Mutating a nanobody against a glutathione transferase

The target is a glutathione transferase from Acorus calamus, possibly a single domain of it: MKEKKLKFDKAQIEKSERDLINVLEVYEQRLSKNRFLAGEEFTLADLSHLPNSHYIINKTDRGYLFSDRKNVSRWWKEISNRPSWKKVLSSGGNSN

The starting nanobody is: EVQLVESGGGLVQAGGSLRLSCVASGITVEEAILAWYRQPPGNERDWVATIYYEGAEYADSVKGRFTVSRDNAKNTLYLQMNSLEPEDTATYYCWDVNNLIWGQGTLVTVSS

The predicted pose of the binder on its target:
Amino acid sequence: MKEKKLKFDKAQIEKSERDLINVLEVYEQRLSKNRFLAGEEFTLADLSHLPNSHYIINKTDRGYLFSDRKNVSRWWKEISNRPSWKKVLSSGGNSN
Amino acid sequence: EVQLVESGGGLVQAGGSLRLSCVASGITVEEAILAWYRQPPGNERDWVATIYYEGAEYADSVKGRFTVSRDNAKNTLYLQMNSLEPEDTATYYCWDVNNLIWGQGTLVTVSS
């Protein structure tokens, strides 16, 4: 990827960061009352966030947005440490 | 109580090699998703590489020059850096992607 493209993406990254902050604030409040996003059980609501959140946490300097929020951090540690998710990350696309 | 401790940084000439270590406690490196990041002076931290159960990913800027590996017996993650360039000068950090824990960092300075 060319350095020029990364520099021109700065404004879009800042807008996306504001959108992410807004979403994470809503999740922080919900997770203060629930173990998972839809209640006390892991559901598709949680599962749908794994790939995008992994990208942000793993490949950007924005992981602090998760770690600075107590309930989001607890939630992320729980869902991301699931063996099924770790296996998907490793297998390269032919499974699940 | 997860801890990550980096070491192995230092001064090296361009074209040289260096191996960084990240010793873990509170987790098992074999079962973890761990990453290396680097922060050039005065800049943001940039992703360098991530090791998974099987396989690894690398930033385009380091592909072919850097290799991540682990030694499960020593509970240690390594970053082997070859063909170092002055642009590789940075503080290098180990990051636990799942538990959201940073190490303290180790400084690598590449002189021309």

Numbering runs sequentially along each chain, without an antibody scheme. All structures and binding changes here are computed, not measured.

The site is mostly helical. The binder's framework meets target Ile57 through Asp61, where a helix runs into a loop. Of its binding loops, CDR1 reaches target Lys86 and Leu89, CDR2 spans target Asn58, Lys59, Leu89 and Ser90, and CDR3 lies against a patch including target Ile57, Phe66, Trp76, Ser80 and Asn81. Each round mutates the running best binder, initially the starting sequence.

1. Problem: Thr50 in CDR2 hydrogen-bonds to target Asn58, while Trp95 and Asn99 in CDR3 bond to the target's Ile57 backbone and Asn81, respectively. Does predicted binding get worse or better with Thr50Arg/Trp95Tyr/Asn99His? Solution: Much worse, most likely. No reliable pose emerges. Arginine may be too long for the space beside target Asn58, but any of the mutations could be responsible.

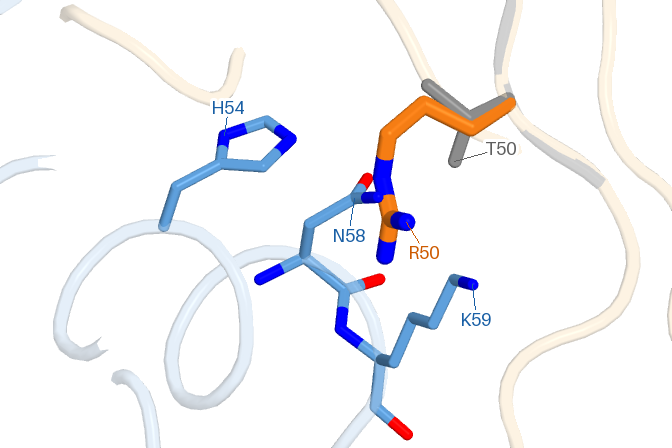
Thr50Arg is overlaid on the earlier pose near target His54, Asn58 and Lys59, with the old side chain gray, the new one orange and target residues blue. Each close-up shows one of several predicted models, with close polar atoms joined by dashes; the description keeps to bonds found in a majority of the models.

2. Problem: In CDR2, the Glu54 backbone bonds to target Ser90, and Glu57 forms a salt bridge with target Lys59. Leu100 in CDR3 nestles among target Ile57, Phe66, Ser67, Ser73 and Trp76. Up, down or flat: where does Glu54Ile/Glu57Val/Leu100Val send predicted binding? Solution: Far down. The binder cannot be placed with confidence. Valine cannot keep the salt bridge at 57, and may be too short at 100.

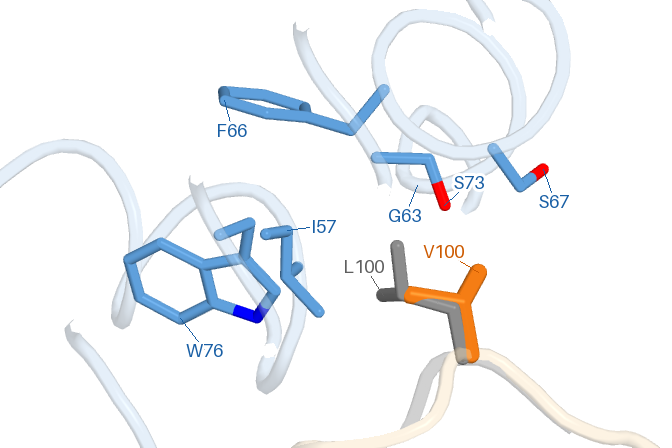
Leu100Val is overlaid on the earlier pose near target Ile57, Phe66 and Trp76.

3. Problem: Ala35 in CDR1 grazes target Asn58, to which binder Thr50 and Tyr52 both hydrogen-bond. Tyr52 also rests against target Leu89. Is Ala35Leu/Thr50Tyr/Tyr52Asn likely to strengthen binding? Solution: No, it is predicted to weaken it greatly. The new contacts are uncertain, though larger residues at 35 and 50 plausibly crowd target Asn58.

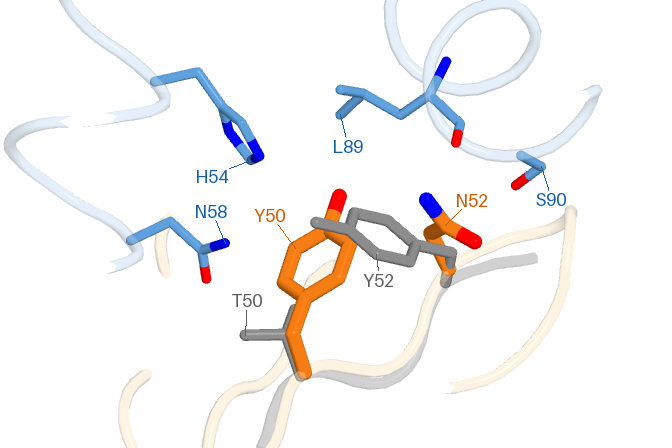
Thr50Tyr/Tyr52Asn is overlaid on the earlier pose near target His54, Asn58 and Leu89.

4. Problem: Ile33 in CDR1 and Tyr52 in CDR2 both lean on target Leu89, and binder Leu100 occupies the patch around target Phe66. Briefly: Ile33Tyr/Tyr52Phe/Leu100Trp and predicted binding? Solution: Impairs it severely. No convincing arrangement appears. Phenylalanine lacks the hydroxyl for bonding to target Asn58, and tryptophan may overfill the patch.

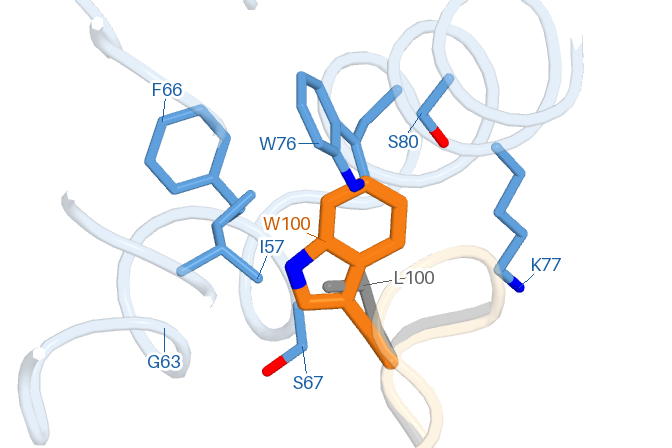
Leu100Trp is overlaid on the earlier pose near target Ile57, Phe66 and Trp76.

5. Problem: Asn98 in CDR3 hydrogen-bonds to target Ser80 and touches target Asn81. Can you tell me whether modelled binding gets worse or better with Asn98Asp? Solution: Worse, most likely. Asp98 touches target Ser80 without bonding to it. Binder Tyr37 also loses its bond to target Ile57, and binder Asn99 its bond to target Asn81. A charge without a partner may unsettle the loop.

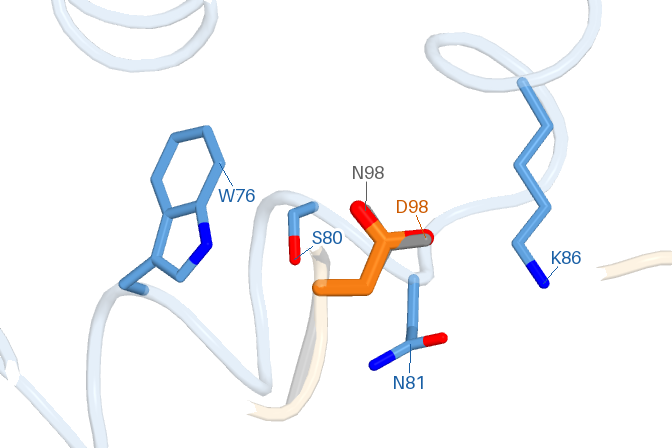
Asn98Asp is shown with target Trp76, Ser80 and Asn81.

6. Problem: In CDR2, Tyr53 and Glu54 bond through their backbones to target Ser90, while Gly55 has no lasting contact. Does Tyr53Asp/Glu54Phe/Gly55Ser move predicted binding up, down or not at all? Solution: Up, and this becomes the running best. The backbone bonds persist and Ser55 adds a hydrogen bond to the target's Ser90 backbone, although binder Asn99 loses its bond to target Asn81. The added bond may help anchor CDR2, but this round cannot apportion the credit.

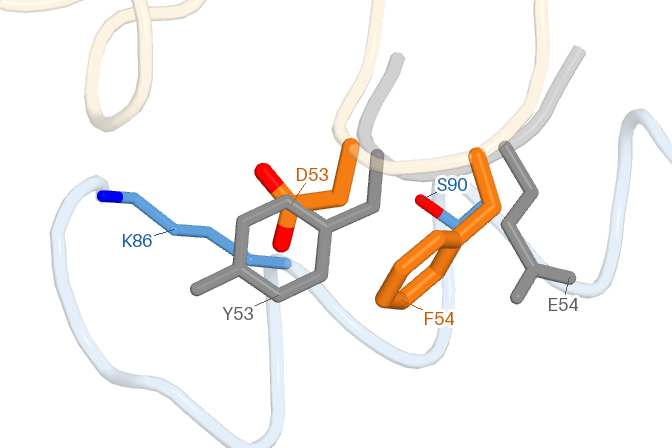
Tyr53Asp/Glu54Phe is shown with target Lys86 and Ser90.

7. Problem: Binder Ala35 brushes target Asn58, Tyr52 now bonds to target His54 and Asn58, and the Asp53 backbone bonds to target Ser90. Is Ala35Ser/Tyr52Leu/Asp53Pro likely to strengthen binding? Solution: No, expect it to be far weaker. Ser35 gains a hydrogen bond to target Asn58, but Leu52 only skims target Leu89, and Pro53 target Ser90. Leucine has no hydroxyl and proline no backbone NH, and the lost bonds probably outweigh the gain.

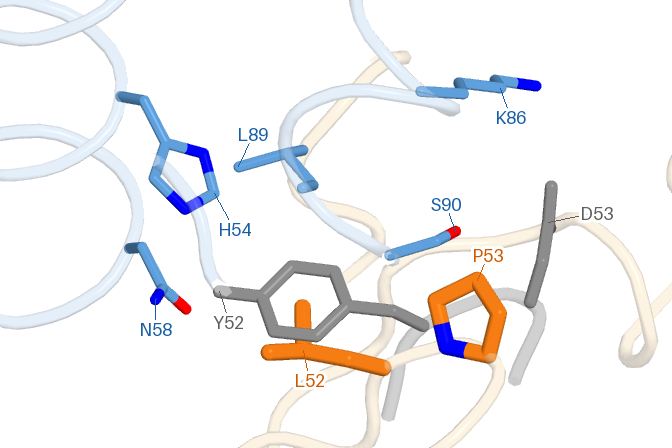
Tyr52Leu/Asp53Pro is shown with target His54, Asn58, Leu89 and Ser90.

8. Problem: Ser55 in CDR2 hydrogen-bonds to the target's Ser90 backbone. Briefly: Ser55Met and predicted binding? Solution: Impairs it greatly. Met55 lies against target Ser90, but the bond is gone. Since nothing else is mutated, this suggests that a small hydroxyl suits this stretch of backbone better than a long nonpolar chain.

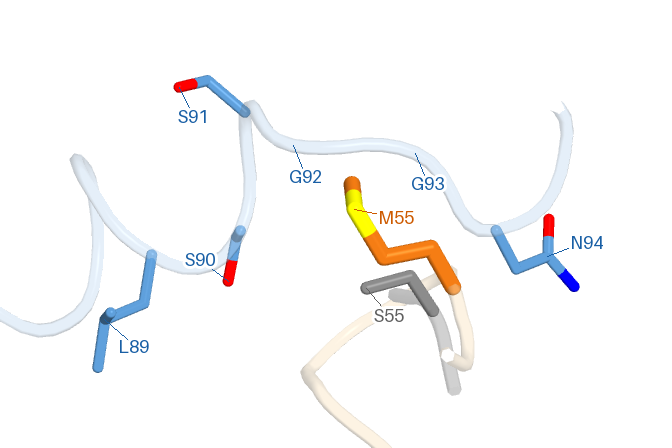
Ser55Met is shown with target Leu89 through Asn94.

9. Problem: Binder Tyr52 bonds to target His54 and Asn58, Asn98 bonds to target Ser80, and Leu100 sits against target Phe66 and Trp76. Is predicted binding worse or better with Tyr52Leu/Asn98Tyr/Leu100His? Solution: Far worse, most likely. There is no dependable pose to inspect. Removing the hydroxyl at 52 and putting polar histidine against a largely nonpolar patch could both contribute.

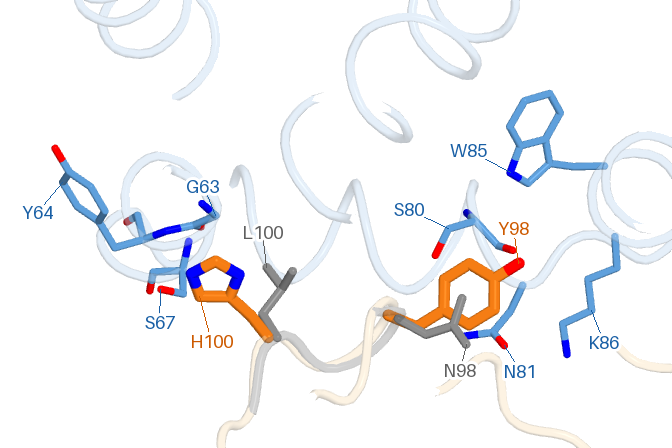
Asn98Tyr/Leu100His is overlaid on the earlier pose near target Ser67, Ser80 and Asn81.

10. Problem: Ala35 in CDR1 makes only glancing contact with target Asn58. Up, down or flat: how does Ala35Asp affect modelled binding? Solution: Sharply down. This mutation alone leaves the binder without a clear placement. Light contact need not mean spare room, and a carboxylate here may be buried with nothing to balance its charge.

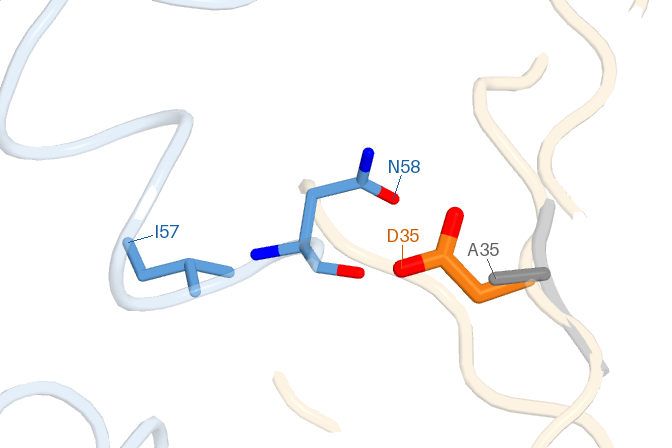
Ala35Asp is overlaid on the earlier pose near target Ile57 and Asn58.

11. Problem: Ile33 in CDR1 now only brushes target His54, Lys86 and Leu89. Is Ile33Gln likely to strengthen binding? Solution: Yes, according to the prediction, and it joins the running best. Gln33 keeps those light contacts and also reaches target Ser80. Binder Ser55 settles against target Ser90, while binder Asn98 loses its bond to the target's Ser80 backbone. A longer, polar side chain may suit these partly polar surroundings, though the contacts explain little.

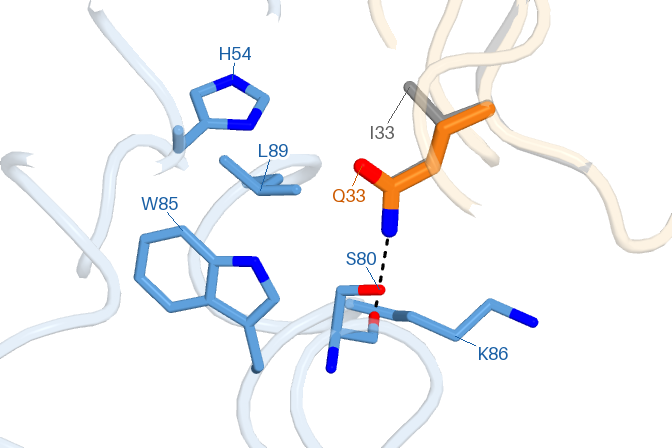
Ile33Gln is shown with target His54, Ser80, Lys86 and Leu89.

12. Problem: Binder Ser55 bonds to target Ser90, Asn99 now bonds to target Lys77, and Leu100 fills the patch by target Phe66. In brief, what is Ser55Gly/Asn99Ser/Leu100Ile expected to do to binding? Solution: Impair it badly. The pose is unresolved. Glycine gives up the hydroxyl at 55, serine shortens the reach at 99, and isoleucine branches differently from leucine; any of these might matter.

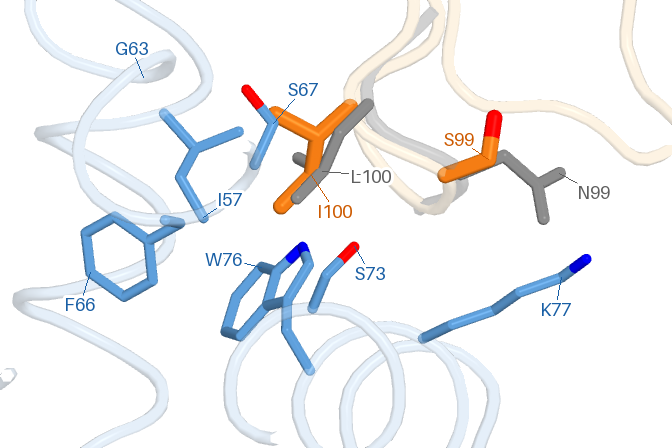
Asn99Ser/Leu100Ile is shown with target Phe66, Trp76 and Lys77.

13. Problem: Binder Tyr52 bonds to target His54 and Asn58, Ser55 to target Ser90, and Asn99 to target Lys77. Does computed binding get worse or better with Tyr52Val/Ser55Val/Asn99Asp? Solution: Much worse, most likely. Asp99 forms a salt bridge with target Lys77, but the valines merely touch target Leu89 and Ser90. Binder Asp53 and Phe54 lose their backbone bonds to target Ser90, and binder Arg45 its packing against target Asp61. The new charge pair apparently cannot make up for a loosened CDR2.

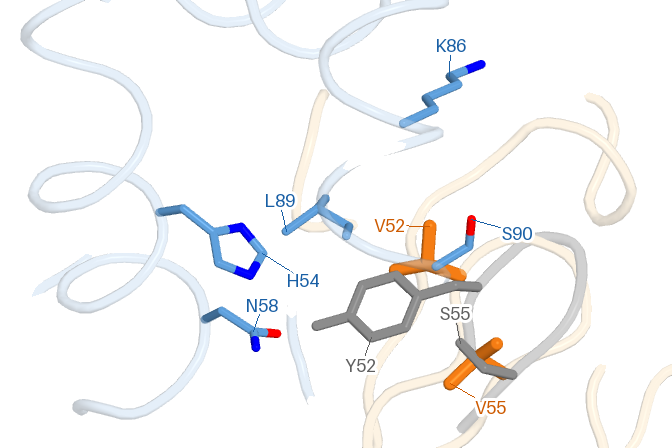
Tyr52Val/Ser55Val is shown with target His54, Asn58, Leu89 and Ser90.

14. Problem: Binder Ala35 grazes target Asn58, Phe54 rests on and backbone-bonds to target Ser90, and Asn98 bonds to target Ser80. Up, down or flat for predicted binding with Ala35Ile/Phe54Glu/Asn98Gln? Solution: Down, by a long way. No trustworthy contacts emerge. Crowding at 35 is one possibility, but the other mutations cannot be excluded.

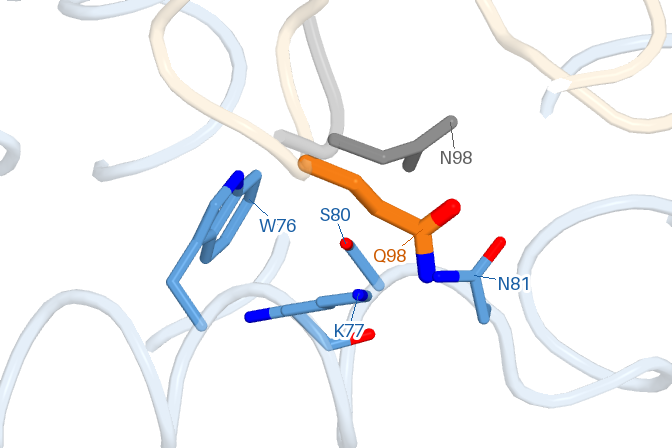
Asn98Gln is overlaid on the earlier pose near target Lys77, Ser80 and Asn81.

15. Problem: In CDR2, Phe54 and Ser55 both touch and bond to target Ser90, and Glu57 pairs with target Lys59. Is Phe54Thr/Ser55Asn/Glu57Asp likely to strengthen binding? Solution: No, it is expected to weaken it. Thr54 bonds to the target's Ser90 backbone, Asp57 keeps the salt bridge, and binder Asn98 regains its bond to the target's Ser80 backbone. Asn55, however, only touches target Ser90. Losing the serine's bond or the ring's packing may be the cost.

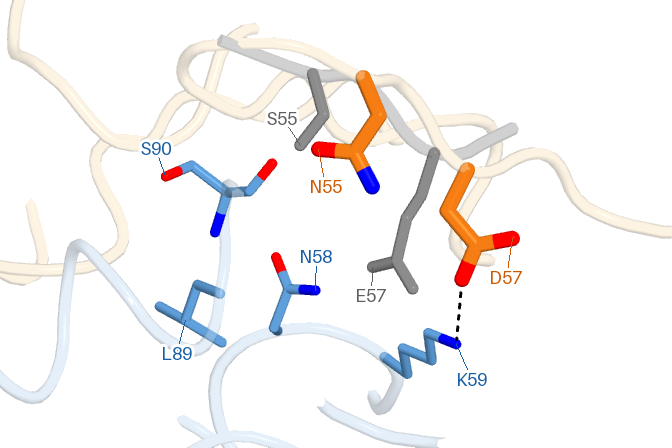
Ser55Asn/Glu57Asp is shown with target Lys59, Leu89 and Ser90.

16. Problem: The Glu31 backbone in CDR1 bonds to target Lys86, Ala56 in CDR2 has no persistent contact, and Asn98 in CDR3 bonds to target Ser80 and touches target Asn81. Briefly: Glu31Asp/Ala56Thr/Asn98Pro and predicted binding? Solution: Improves it, so all three enter the running best. Asp31 keeps the backbone bond, Thr56 brushes target Ser95, and Pro98 rests on target Asn81 without bonding to target Ser80. Proline may stiffen CDR3 in a useful shape, though its share is not isolated.

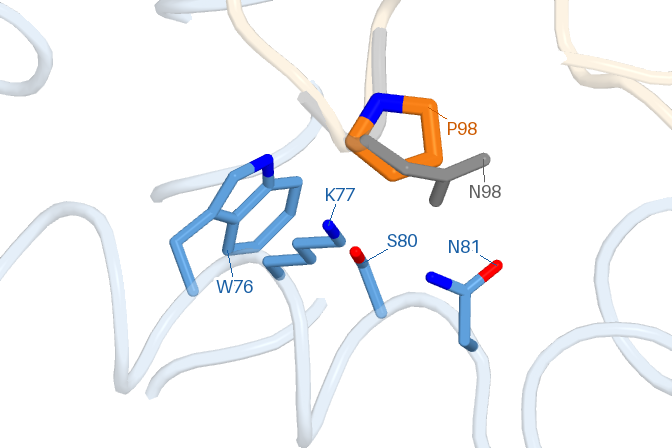
Asn98Pro is shown with target Trp76, Lys77, Ser80 and Asn81.

17. Problem: Pro98 in CDR3 lies against target Asn81. Can you tell me whether predicted binding gets worse or better with Pro98Gly? Solution: Worse, most likely. Gly98 only skims target Trp76, Lys77 and Ser80. Removing the ring sacrifices packing and probably makes the loop more flexible, and so costlier to hold in place.

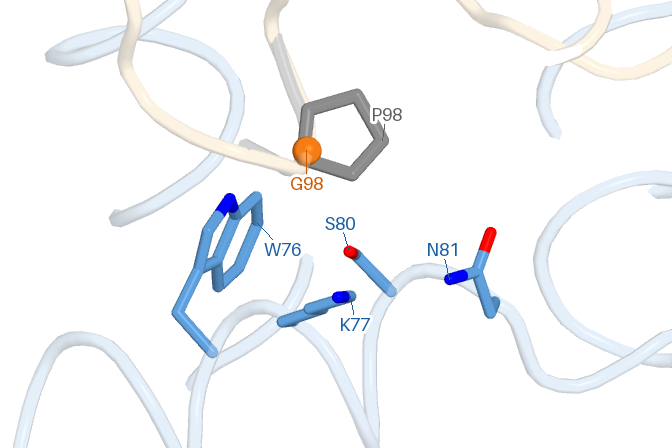
Pro98Gly is shown with target Trp76, Lys77, Ser80 and Asn81.

18. Problem: In CDR2, Tyr52 bonds to target His54 and Asn58, Asp53 to target Ser90, and Ser55 to the target's Leu89 and Ser90 backbone. Up, down or flat: how does Tyr52Val/Asp53Thr/Ser55Val affect modelled binding? Solution: Steeply down. Thr53 bonds to target Ser90, but the valines offer only packing, and binder Phe54 loses its backbone bond. Binder Tyr37 and Trp47 close onto target Asn58 as binder Val97 leaves it. Packing again seems a poor substitute for CDR2's hydrogen bonds.

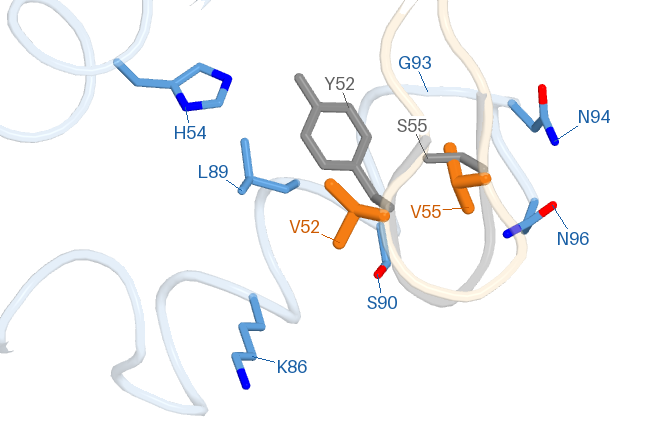
Tyr52Val/Ser55Val is shown with target His54, Lys86, Leu89 and Ser90.

19. Problem: Asp53 in CDR2 bonds through its backbone to target Ser90. Is Asp53Asn likely to strengthen binding? Solution: No, the prediction is far weaker binding. Asn53 keeps that bond, and binder Gln33 even gains packing against target Leu89, so the contacts do not explain the loss. The negative charge may matter, perhaps by attracting nearby target Lys86, though no salt bridge appears.

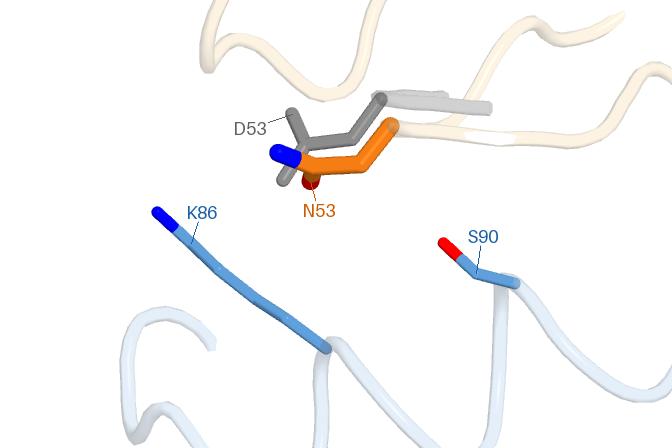
Asp53Asn is shown with target Lys86 and Ser90.

The best design overall comes from round 16 and is predicted to bind far better than the start. It carries Glu31Asp/Ile33Gln/Tyr53Asp/Glu54Phe/Gly55Ser/Ala56Thr/Asn98Pro, and its interface is modelled with confidence.

Its sequence is: EVQLVESGGGLVQAGGSLRLSCVASGITVEDAQLAWYRQPPGNERDWVATIYDFSTEYADSVKGRFTVSRDNAKNTLYLQMNSLEPEDTATYYCWDVPNLIWGQGTLVTVSS

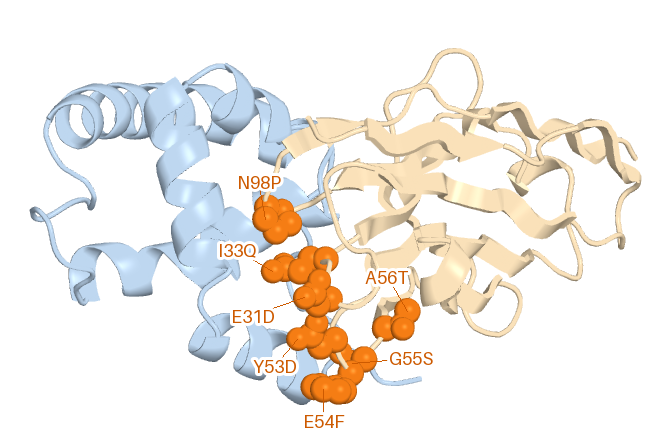
The whole final complex shows the target in pale blue and the binder in pale orange, with side chains that differ from the start as orange spheres.

What does this target want from a binder? In CDR2, the predictions favor hydrogen bonding combined with close packing. Tyr52 bonds to target His54 and Asn58, the backbone at 53 and 54 holds target Ser90, and Ser55 bonds to the target's Leu89 and Ser90 backbone. Single mutations support a negative charge at 53 and a small hydroxyl at 55. Every replacement of Tyr52 fares badly, though always alongside other mutations.

Elsewhere they favor glutamine at 33, which ends up bonding to the target's Ser80 backbone, little alanine at 35, and proline over glycine at 98. Leucine at 100 appears to fit the patch around target Ile57, Phe66 and Trp76, although it is never varied alone. Binder Tyr37, Arg45, Trp47, Thr50, Trp95 and Val97 hold the target's Ile57 to Asp61 stretch, and binder Glu57 pairs with target Lys59.

The predictions argue against aspartate at 35 or 98, a neutral amide at 53, and nonpolar side chains at 55. They also discourage trading CDR2's hydrogen bonds for a new contact elsewhere, even a salt bridge.